# Fitting a nanobody to a YchJ family protein

Let's begin with a tryptophan. It sits on a helix, its broad aromatic ring next door to an aspartate, in our target: a YchJ family metal-binding protein from Gilvimarinus.

Here is the target: MPLTAPINCPCGSGNATADCCGPLIFEGQSAPTAERLMRSRYTAHVVQAIDYLWQTWSVSSRNRTSKEAIDDWARSCHWLGLDILACEGGGADDDTGTVTFSARYQLGQQTHHHLEKSLFRRESGHWRYIDHCG

And here is the starting nanobody: QVQLVESGGGLVQPGGSLRLSCVDSRSSISRYRTNWYRQAPGKERELVAALGVSGRTKYADSVKGRFTISRDNAKNTVYLQMRDLKPEDTAVYYCNLESGMRPGYNPWGQGTQVTVSS

Modelled complex:
């Protein structure tokens, strides 16, 4: 757990980072659900854990972007919070699921609200982000 | 719908200059990494220049020192300034956007022809 990681988890779960997203991002633990993966990917943006974002992104989907694009994006935003709005499937025993969320951030002088319904699937036993789906 | 439009291509003599433009009418171009690619007949498409959200740039070795990528946020436009053009620069030039957060938004333009011939 890096010393610079926020004490309270940025994902908004109400838990300490060390008990929430930290083990997934920094300590090699696998996300048990699609929601936990989504929360960890948000936190990875906040802490600029770019390799984690890349590794948890489905290979077929991530070839439409680059680590450079992710790095520039995450570093340019001031992250303001995450709300998980809905989950469909994506449980510990599922192979697919969706998570609907709102991520808020400031870029330059403007505040943005990113609303997305995201598709997740297990690939080789691990949850991966696929793409937006609605 | 195609939202990304290139312009500024044309016929130019060796040593000449052109400035290409890439405009996105549906989104703020500053939120994306902008890439310029080119494709000559019978060849693979190659990255020529890129401009990140942070302002970082990248150039192919073959164009370093001759091409400059830049962005004008007020005009929502990315430019590729090409100087000292050579016959090997002849190609269709495409702009393309990459998102760090939303991988599905990866639009391509229709391309603009650059021809360098005496």
């Amino acid at each position: 757990m890096p010393l610079t990681a926020p004490i309270n988890c940025p994902c908004g779960s109400g838990n300490a980072t060390a008990d929430c997203c930290g083990p997934l991002i920094f300590e090699g633990q696998s996300a048990p659900t699609a929601e936990r993966l989504m929360r960890s990917r948000y936190t990875a943006h906040v802490v600029q854990a770019i390799d984690y974002l890349w590794q948890t992104w489905s290979v077929s989907s991530r070839n439409r972007t680059s680590k450079e694009a992710i790095d520039d994006w995450a570093r340019s935003c001031h992250w303001l919070g995450l709300d998980i709005l809905a989950c469909e499937g994506g449980g510990a025993d599922d192979d697919t699921g969706t998570v609907t969320f709102s991520a808020r951030y400031q870029l330059g002088q403007q505040t943005h609200h990113h609303l997305e319904k995201s598709l997740f699937r297990r690939e080789s036993g691990h949850w991966r982000y696929i793409d937006h789906c609605g | 719908q195609v939202q990304l439009v290139e312009s500024g291509g044309g016929l130019v003599q060796p040593g000449g200059s052109l400035r290409l433009s890439c405009v996105d009418s549906r989104s703020s171009i500053s939120r994306y990494r902008t890439n310029w690619y080119r494709q000559a007949p019978g060849k693979e498409r190659e990255l020529v220049a890129a401009l990140g959200v942070s302002g970082r740039t990248k150039y192919a070795d073959s164009v370093k020192g001759r091409f400059t990528i830049s962005r004008d946020n007020a005009k929502n436009t990315v430019y590729l300034q090409m100087r000292d053009l050579k016959p090997e620069d002849t190609a269709v030039y495409y702009c393309n956007l990459e998102s760090g957060m939303r991988p599905g938004y990866n639009p391509w333009g229709q391309g603009t022809q650059v021809t360098v011939s005496s």

Every structure and binding effect here is a computed estimate, untested by experiment. Numbering runs sequentially along each chain and follows no antibody scheme.

Our tryptophan is Trp73. The binder's CDR1 and CDR2 loops meet its helix, while CDR3 extends onto nearby strands. Each trial edits the best binder so far, which we call the baseline.

## 1. p.Arg33Glu

We start in CDR1 with p.Arg33Glu, which is computed to be strongly unfavorable. The arginine forms salt bridges with target Glu68 and Asp72. Glutamate probably repels both, and no reliable pose emerges, so we keep arginine.

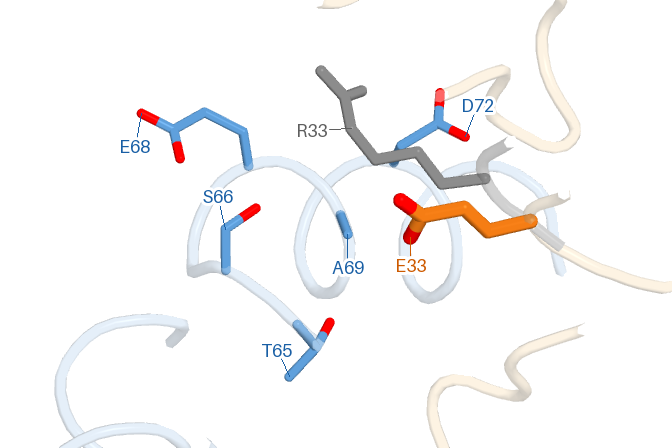
Here p.Arg33Glu appears with target Glu68, Ala69 and Asp72, the old side chain gray, the new one orange and the target residues blue. Each close-up shows one of several predicted models, with close polar atoms joined by dashes; the description keeps to bonds found in a majority of the models.

## 2. p.Val53Arg

In CDR2, p.Val53Arg is computed to be unfavorable. Valine rests against target Asp72, Ser76 and Leu107. The variant cannot be placed with confidence; perhaps arginine is too long for this spot, despite the nearby acid. Valine stays.

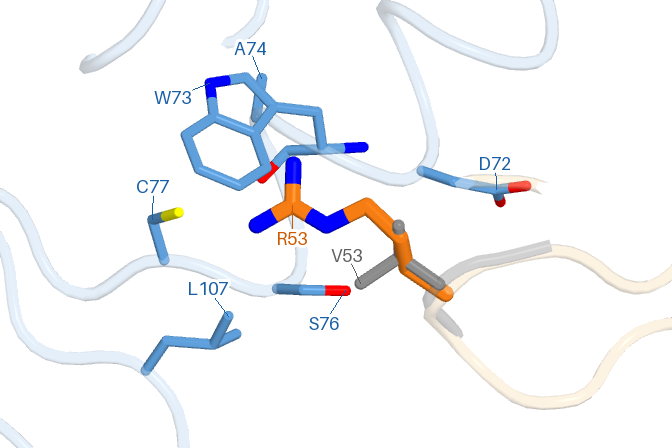
The p.Val53Arg variant is laid onto the earlier pose, with target Asp72, Ser76 and Leu107.

## 3. p.Gly100Val + p.Met101Thr

The CDR3 pair p.Gly100Val + p.Met101Thr is computed to be highly unfavorable, and we discard it. Binder Gly100 skims target Trp57, Ile70 and Trp73, while the methionine lies against Trp73, Trp79 and His114. Without a dependable new pose, we can suspect either crowding or lost packing.

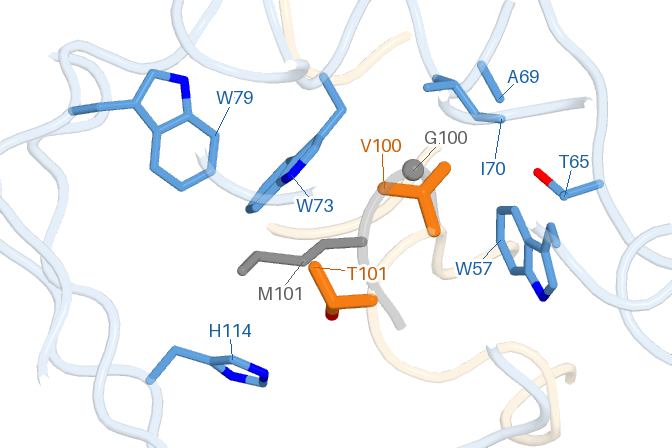
We see p.Gly100Val + p.Met101Thr with target Trp57, Trp73, Trp79 and His114.

## 4. p.Gly52Asp

Back in CDR2, the computed effect of p.Gly52Asp is unfavorable. Glycine only grazes target Asp72, so the edit plausibly puts acid against acid. The variant's pose is uncertain, and we retain glycine.

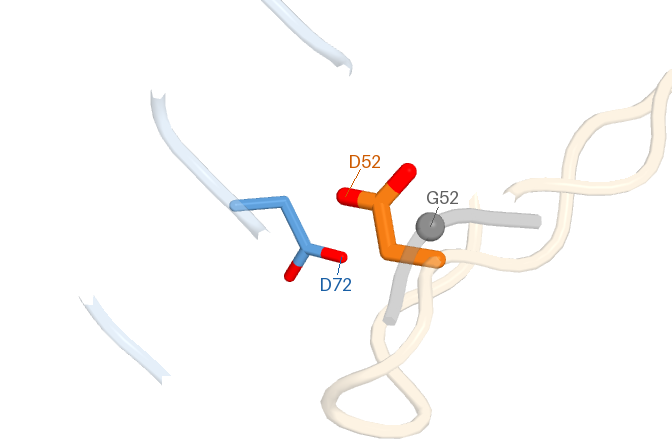
This view shows p.Gly52Asp with target Asp72.

## 5. p.Arg31His + p.Arg33Leu

Together, p.Arg31His + p.Arg33Leu in CDR1 are computed to be strongly unfavorable. Binder Arg31 hydrogen-bonds to target Tyr105 and leans on Leu107, while binder Arg33 pairs with the helix's acids. Leucine cannot supply that polar pairing, but with simultaneous edits and no trustworthy pose, the cause remains open. We take neither.

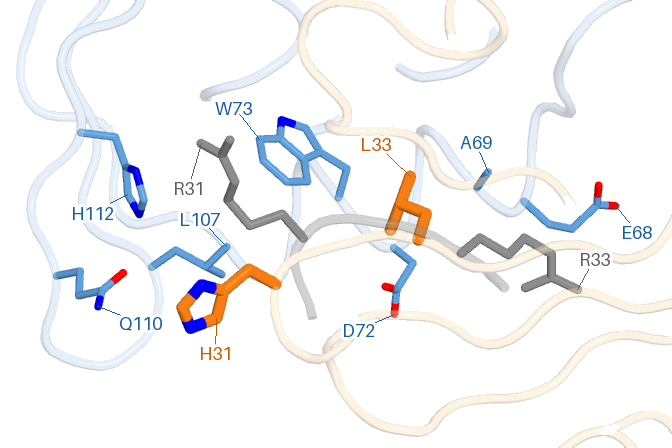
Target Glu68, Asp72 and Leu107 accompany p.Arg31His + p.Arg33Leu.

## 6. p.Val53Thr + p.Pro103Tyr

Next, p.Val53Thr + p.Pro103Tyr is computed to be unfavorable and is dropped. Threonine adds polarity where valine meets target Leu107. Tyrosine replaces a compact CDR3 proline nestled against target Trp57, Tyr129 and Asp131. Either might disturb the fit, though the new arrangement is unresolved.

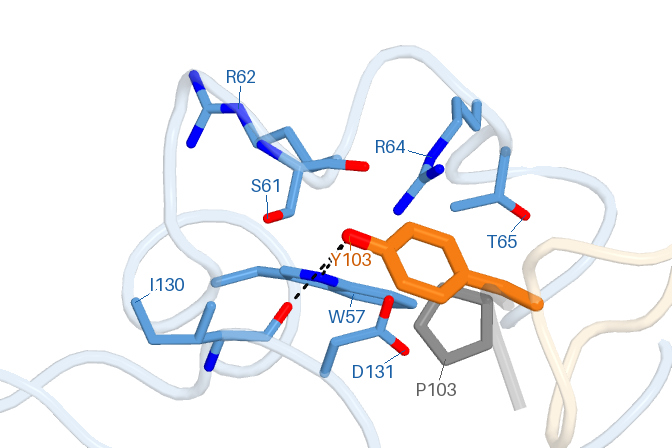
This close-up shows p.Pro103Tyr with target Trp57, Arg64 and Asp131.

## 7. p.Asn106Arg

Late in CDR3, p.Asn106Arg is computed to be neutral, so the baseline stands. Asparagine touches target Arg64; arginine finds no lasting partner. Binder Arg102 gains a salt bridge to target Glu116, perhaps offsetting the bonds lost from binder Arg56 and Gly104 to target Asp72 and Asp131, respectively.

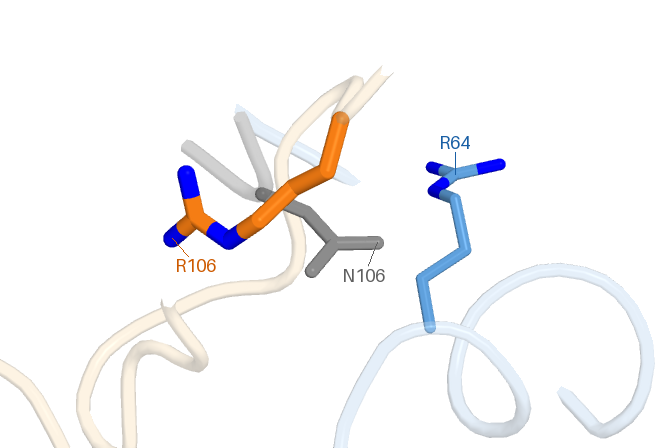
Here is p.Asn106Arg with target Arg64.

## 8. p.Gly100Leu + p.Arg102Met

For p.Gly100Leu + p.Arg102Met, the computed result is strongly unfavorable, and no convincing pose appears. Leucine may crowd the glycine's space near target Trp57 and Trp73, while methionine replaces an arginine lying against target His114 and His132. We cannot separate these CDR3 edits, and we keep neither.

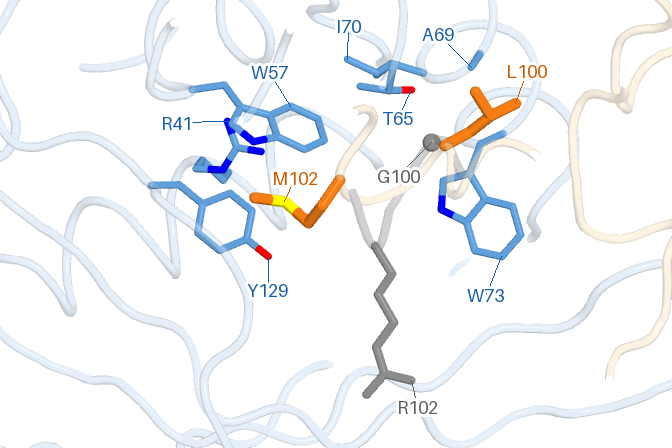
The p.Gly100Leu + p.Arg102Met variant is overlaid on the earlier pose, with target Trp57, Trp73 and Tyr129.

## 9. p.Arg56Lys

The CDR2 edit p.Arg56Lys is computed to make essentially no difference. Arginine's salt bridge to target Asp72 disappears and lysine holds no stable contact, but the backbone of binder Ser54 gains a hydrogen bond to that aspartate. The bridge seems dispensable, and the baseline is unchanged.

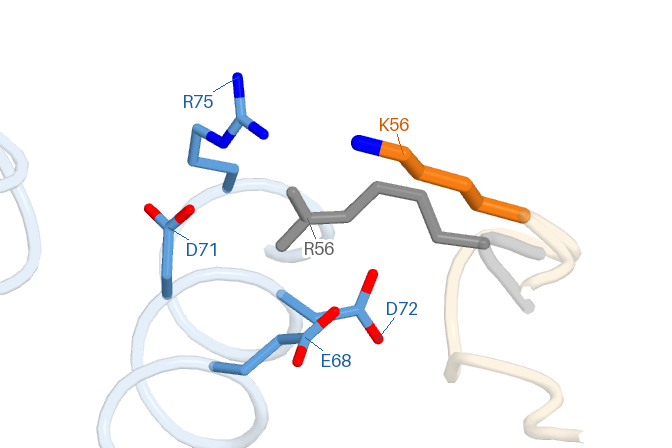
We see p.Arg56Lys with target Asp71, Asp72 and Arg75.

## 10. p.Arg31Phe

In CDR1, p.Arg31Phe is computed to be favorable and enters the baseline. Phenylalanine gives up the hydrogen bond to target Tyr105, keeps contact with Leu107, and adds Trp73 and His112. A ring probably suits this largely nonpolar patch, enough to outweigh lost CDR3 contacts with target His114 and Asp131.

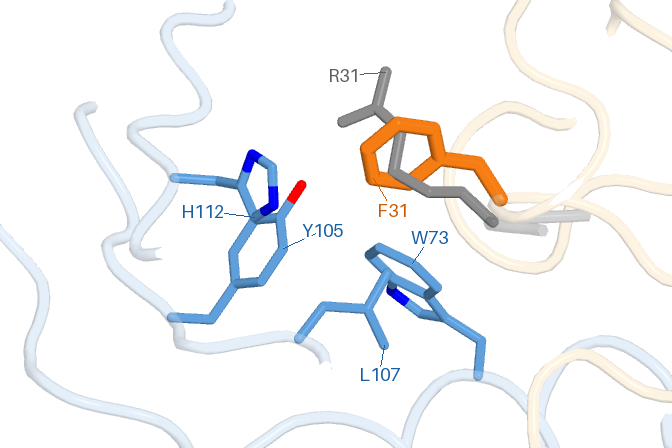
Target Trp73, Tyr105, Leu107 and His112 are drawn with p.Arg31Phe.

## 11. p.Arg33Glu

On this baseline, p.Arg33Glu is again computed to be highly unfavorable. Arginine here bridges to target Glu68 and touches Ala69, whereas the glutamate variant has no credible pose. Charge repulsion remains the likely explanation, and arginine stays.

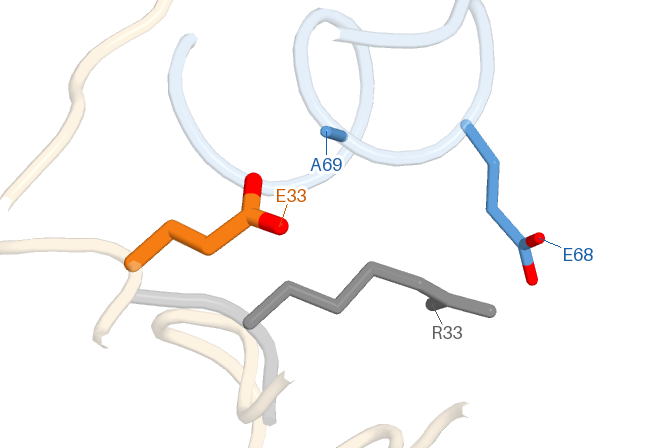
This view shows p.Arg33Glu with target Glu68 and Ala69.

## 12. p.Gly52Ser + p.Pro103Arg

The combination p.Gly52Ser + p.Pro103Arg is computed to be unfavorable, so we leave it behind. Serine presses on target Asp72, which glycine only brushes. Arginine forms a salt bridge with target Asp131, but loses proline's contact with Tyr129 and approaches the positive Arg64. Salt bridges to target Glu68 and Asp71 also vanish. The new bridge may simply cost too much elsewhere.

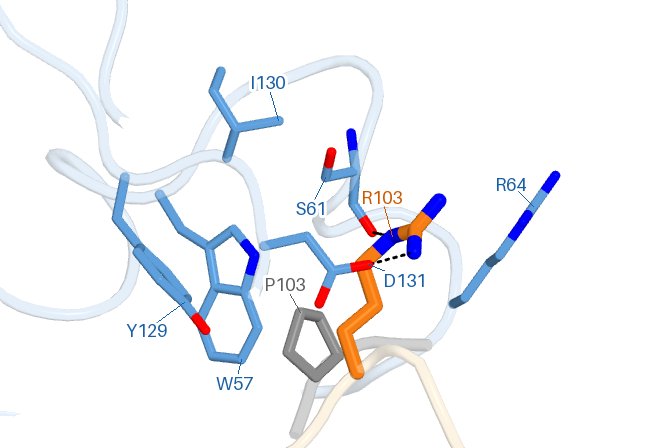
Here p.Pro103Arg appears with target Trp57, Ser61, Arg64 and Asp131.

## 13. p.Met101Arg

Within CDR3, p.Met101Arg is computed to be favorable, and we carry it forward. Methionine contacts target Trp73 and His114; arginine keeps only Trp73, and bonds elsewhere to target Asp72 and Arg64 are lost. A cation against an aromatic ring can be attractive, but the contacts alone don't explain this gain.

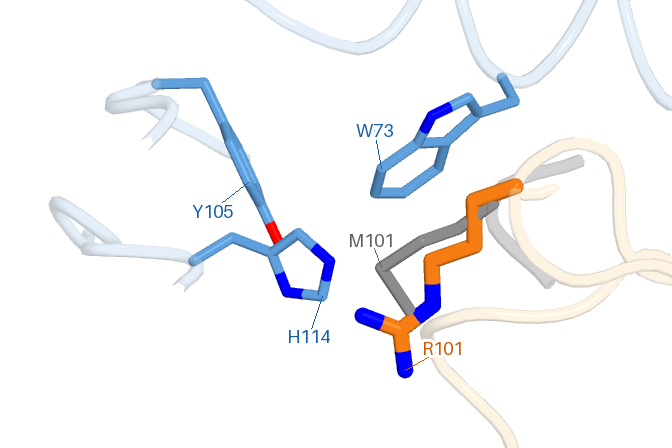
We see p.Met101Arg with target Trp73, Tyr105 and His114.

## 14. p.Glu98Leu + p.Gly104Ser

Also in CDR3, p.Glu98Leu + p.Gly104Ser is computed to be favorable, and both join the baseline. Leucine trades glutamate's hydrogen bond to target Ser66 for packing against Thr65. Serine makes a backbone-to-backbone hydrogen bond with target Arg64, which glycine scarcely reaches.

Elsewhere, binder Arg33 shifts its salt bridge from target Glu68 to Asp72, the backbone of binder Arg101 bonds to target Tyr129, and CDR2 loses backbone bonds to Asp72. The interface seems to resettle, and neither edit earns sole credit.

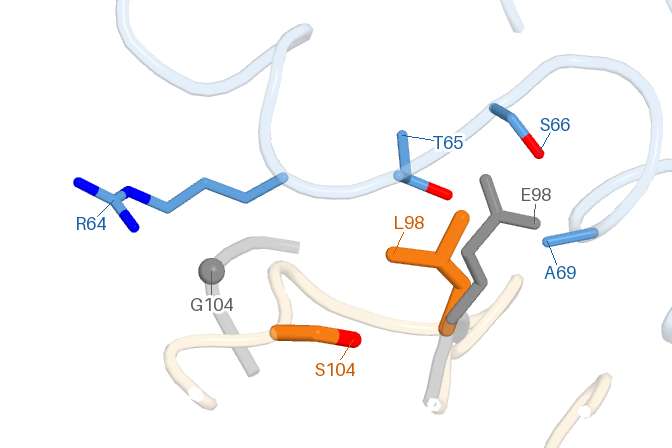
Target Arg64, Thr65, Ser66 and Ala69 accompany p.Glu98Leu + p.Gly104Ser.

## 15. p.Gly100Glu + p.Tyr105Val

With p.Gly100Glu + p.Tyr105Val, the computed effect is strongly unfavorable, and the baseline holds. Glutamate brings bulk and charge where glycine skirts target Trp57, Ile70 and Trp73. Valine removes the binder tyrosine that lies against target Arg64 and hydrogen-bonds to Asp131. Either could matter, and the pose is too uncertain to say more.

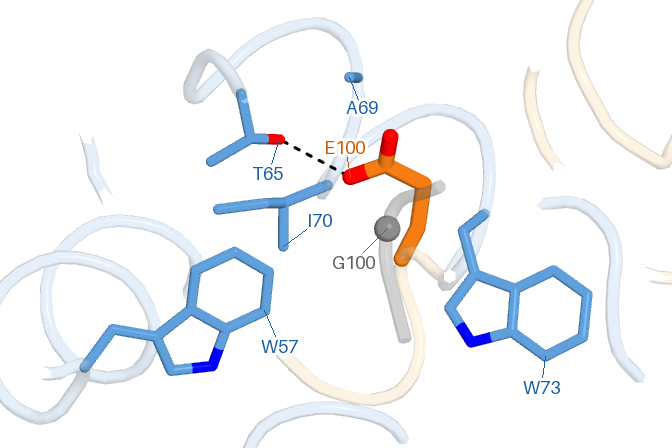
This close-up shows p.Gly100Glu with target Trp57, Ile70 and Trp73.

## 16. p.Val53Ala

Trimming a CDR2 side chain with p.Val53Ala is computed to be unfavorable. Valine reaches target Ser76 and Leu107, while alanine meets only Asp72. It is probably too small to fill the space, so we keep valine.

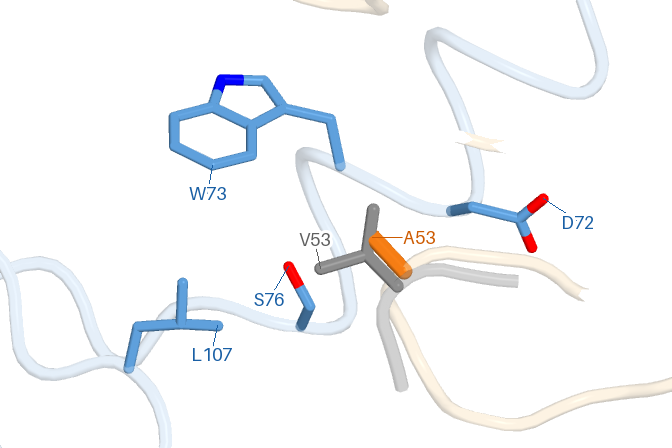
Here is p.Val53Ala with target Asp72, Ser76 and Leu107.

## 17. p.Arg33His + p.Arg102Lys

The pair p.Arg33His + p.Arg102Lys is computed to be about neutral and is not adopted. Histidine replaces the salt bridge to target Asp72 with a hydrogen bond. Lysine stays against target His132 but loses the bridge to Glu116. Binder Arg101 also loses hydrogen bonds, while new ones from binder Val53, Ser54 and Ser104 may compensate.

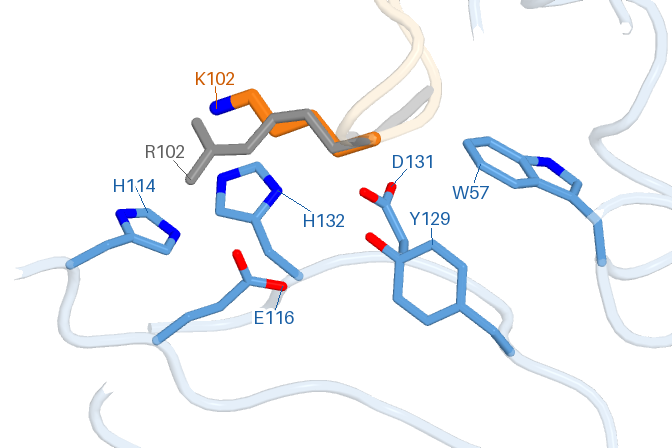
We see p.Arg102Lys with target His114, Glu116 and His132.

## What this target wants

Here is the best design overall: QVQLVESGGGLVQPGGSLRLSCVDSRSSISFYRTNWYRQAPGKERELVAALGVSGRTKYADSVKGRFTISRDNAKNTVYLQMRDLKPEDTAVYYCNLLSGRRPSYNPWGQGTQVTVSS

It carries p.Arg31Phe + p.Glu98Leu + p.Met101Arg + p.Gly104Ser. It is computed to be far more favorable than the start, with a confidently modeled interface.

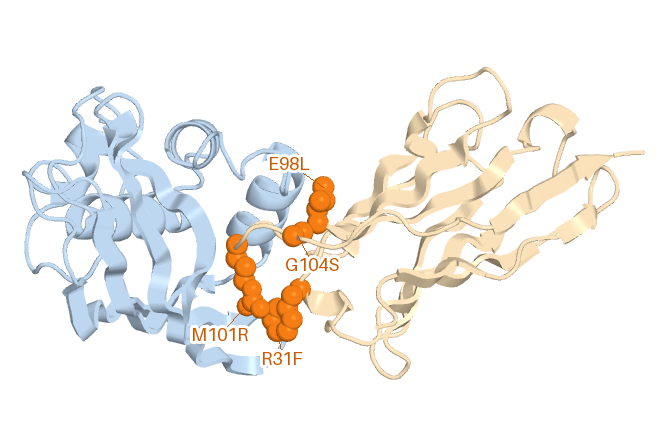
The whole final complex shows the target in pale blue and the binder in pale orange, with side chains that differ from the start as orange spheres.

So we return to target Trp73. The predictions favor flanking it with an aromatic ring at binder position 31 and an arginine at 101, with a compact, nonpolar valine at 53 against target Leu107. Facing the helix's acids, binder position 33 appears to want a positive charge or a hydrogen-bond donor.

Along CDR3, the predictions favor Leu98 and Ser104 as a pair, beside target Thr65 and Arg64. They also support keeping binder Gly100, Pro103, Tyr105 and a basic residue at 102, though that evidence comes only from combined edits.

For predicted binding, the things to avoid are acids at binder positions 33 and 52, a much longer or shorter side chain at 53, and probably added bulk at 100.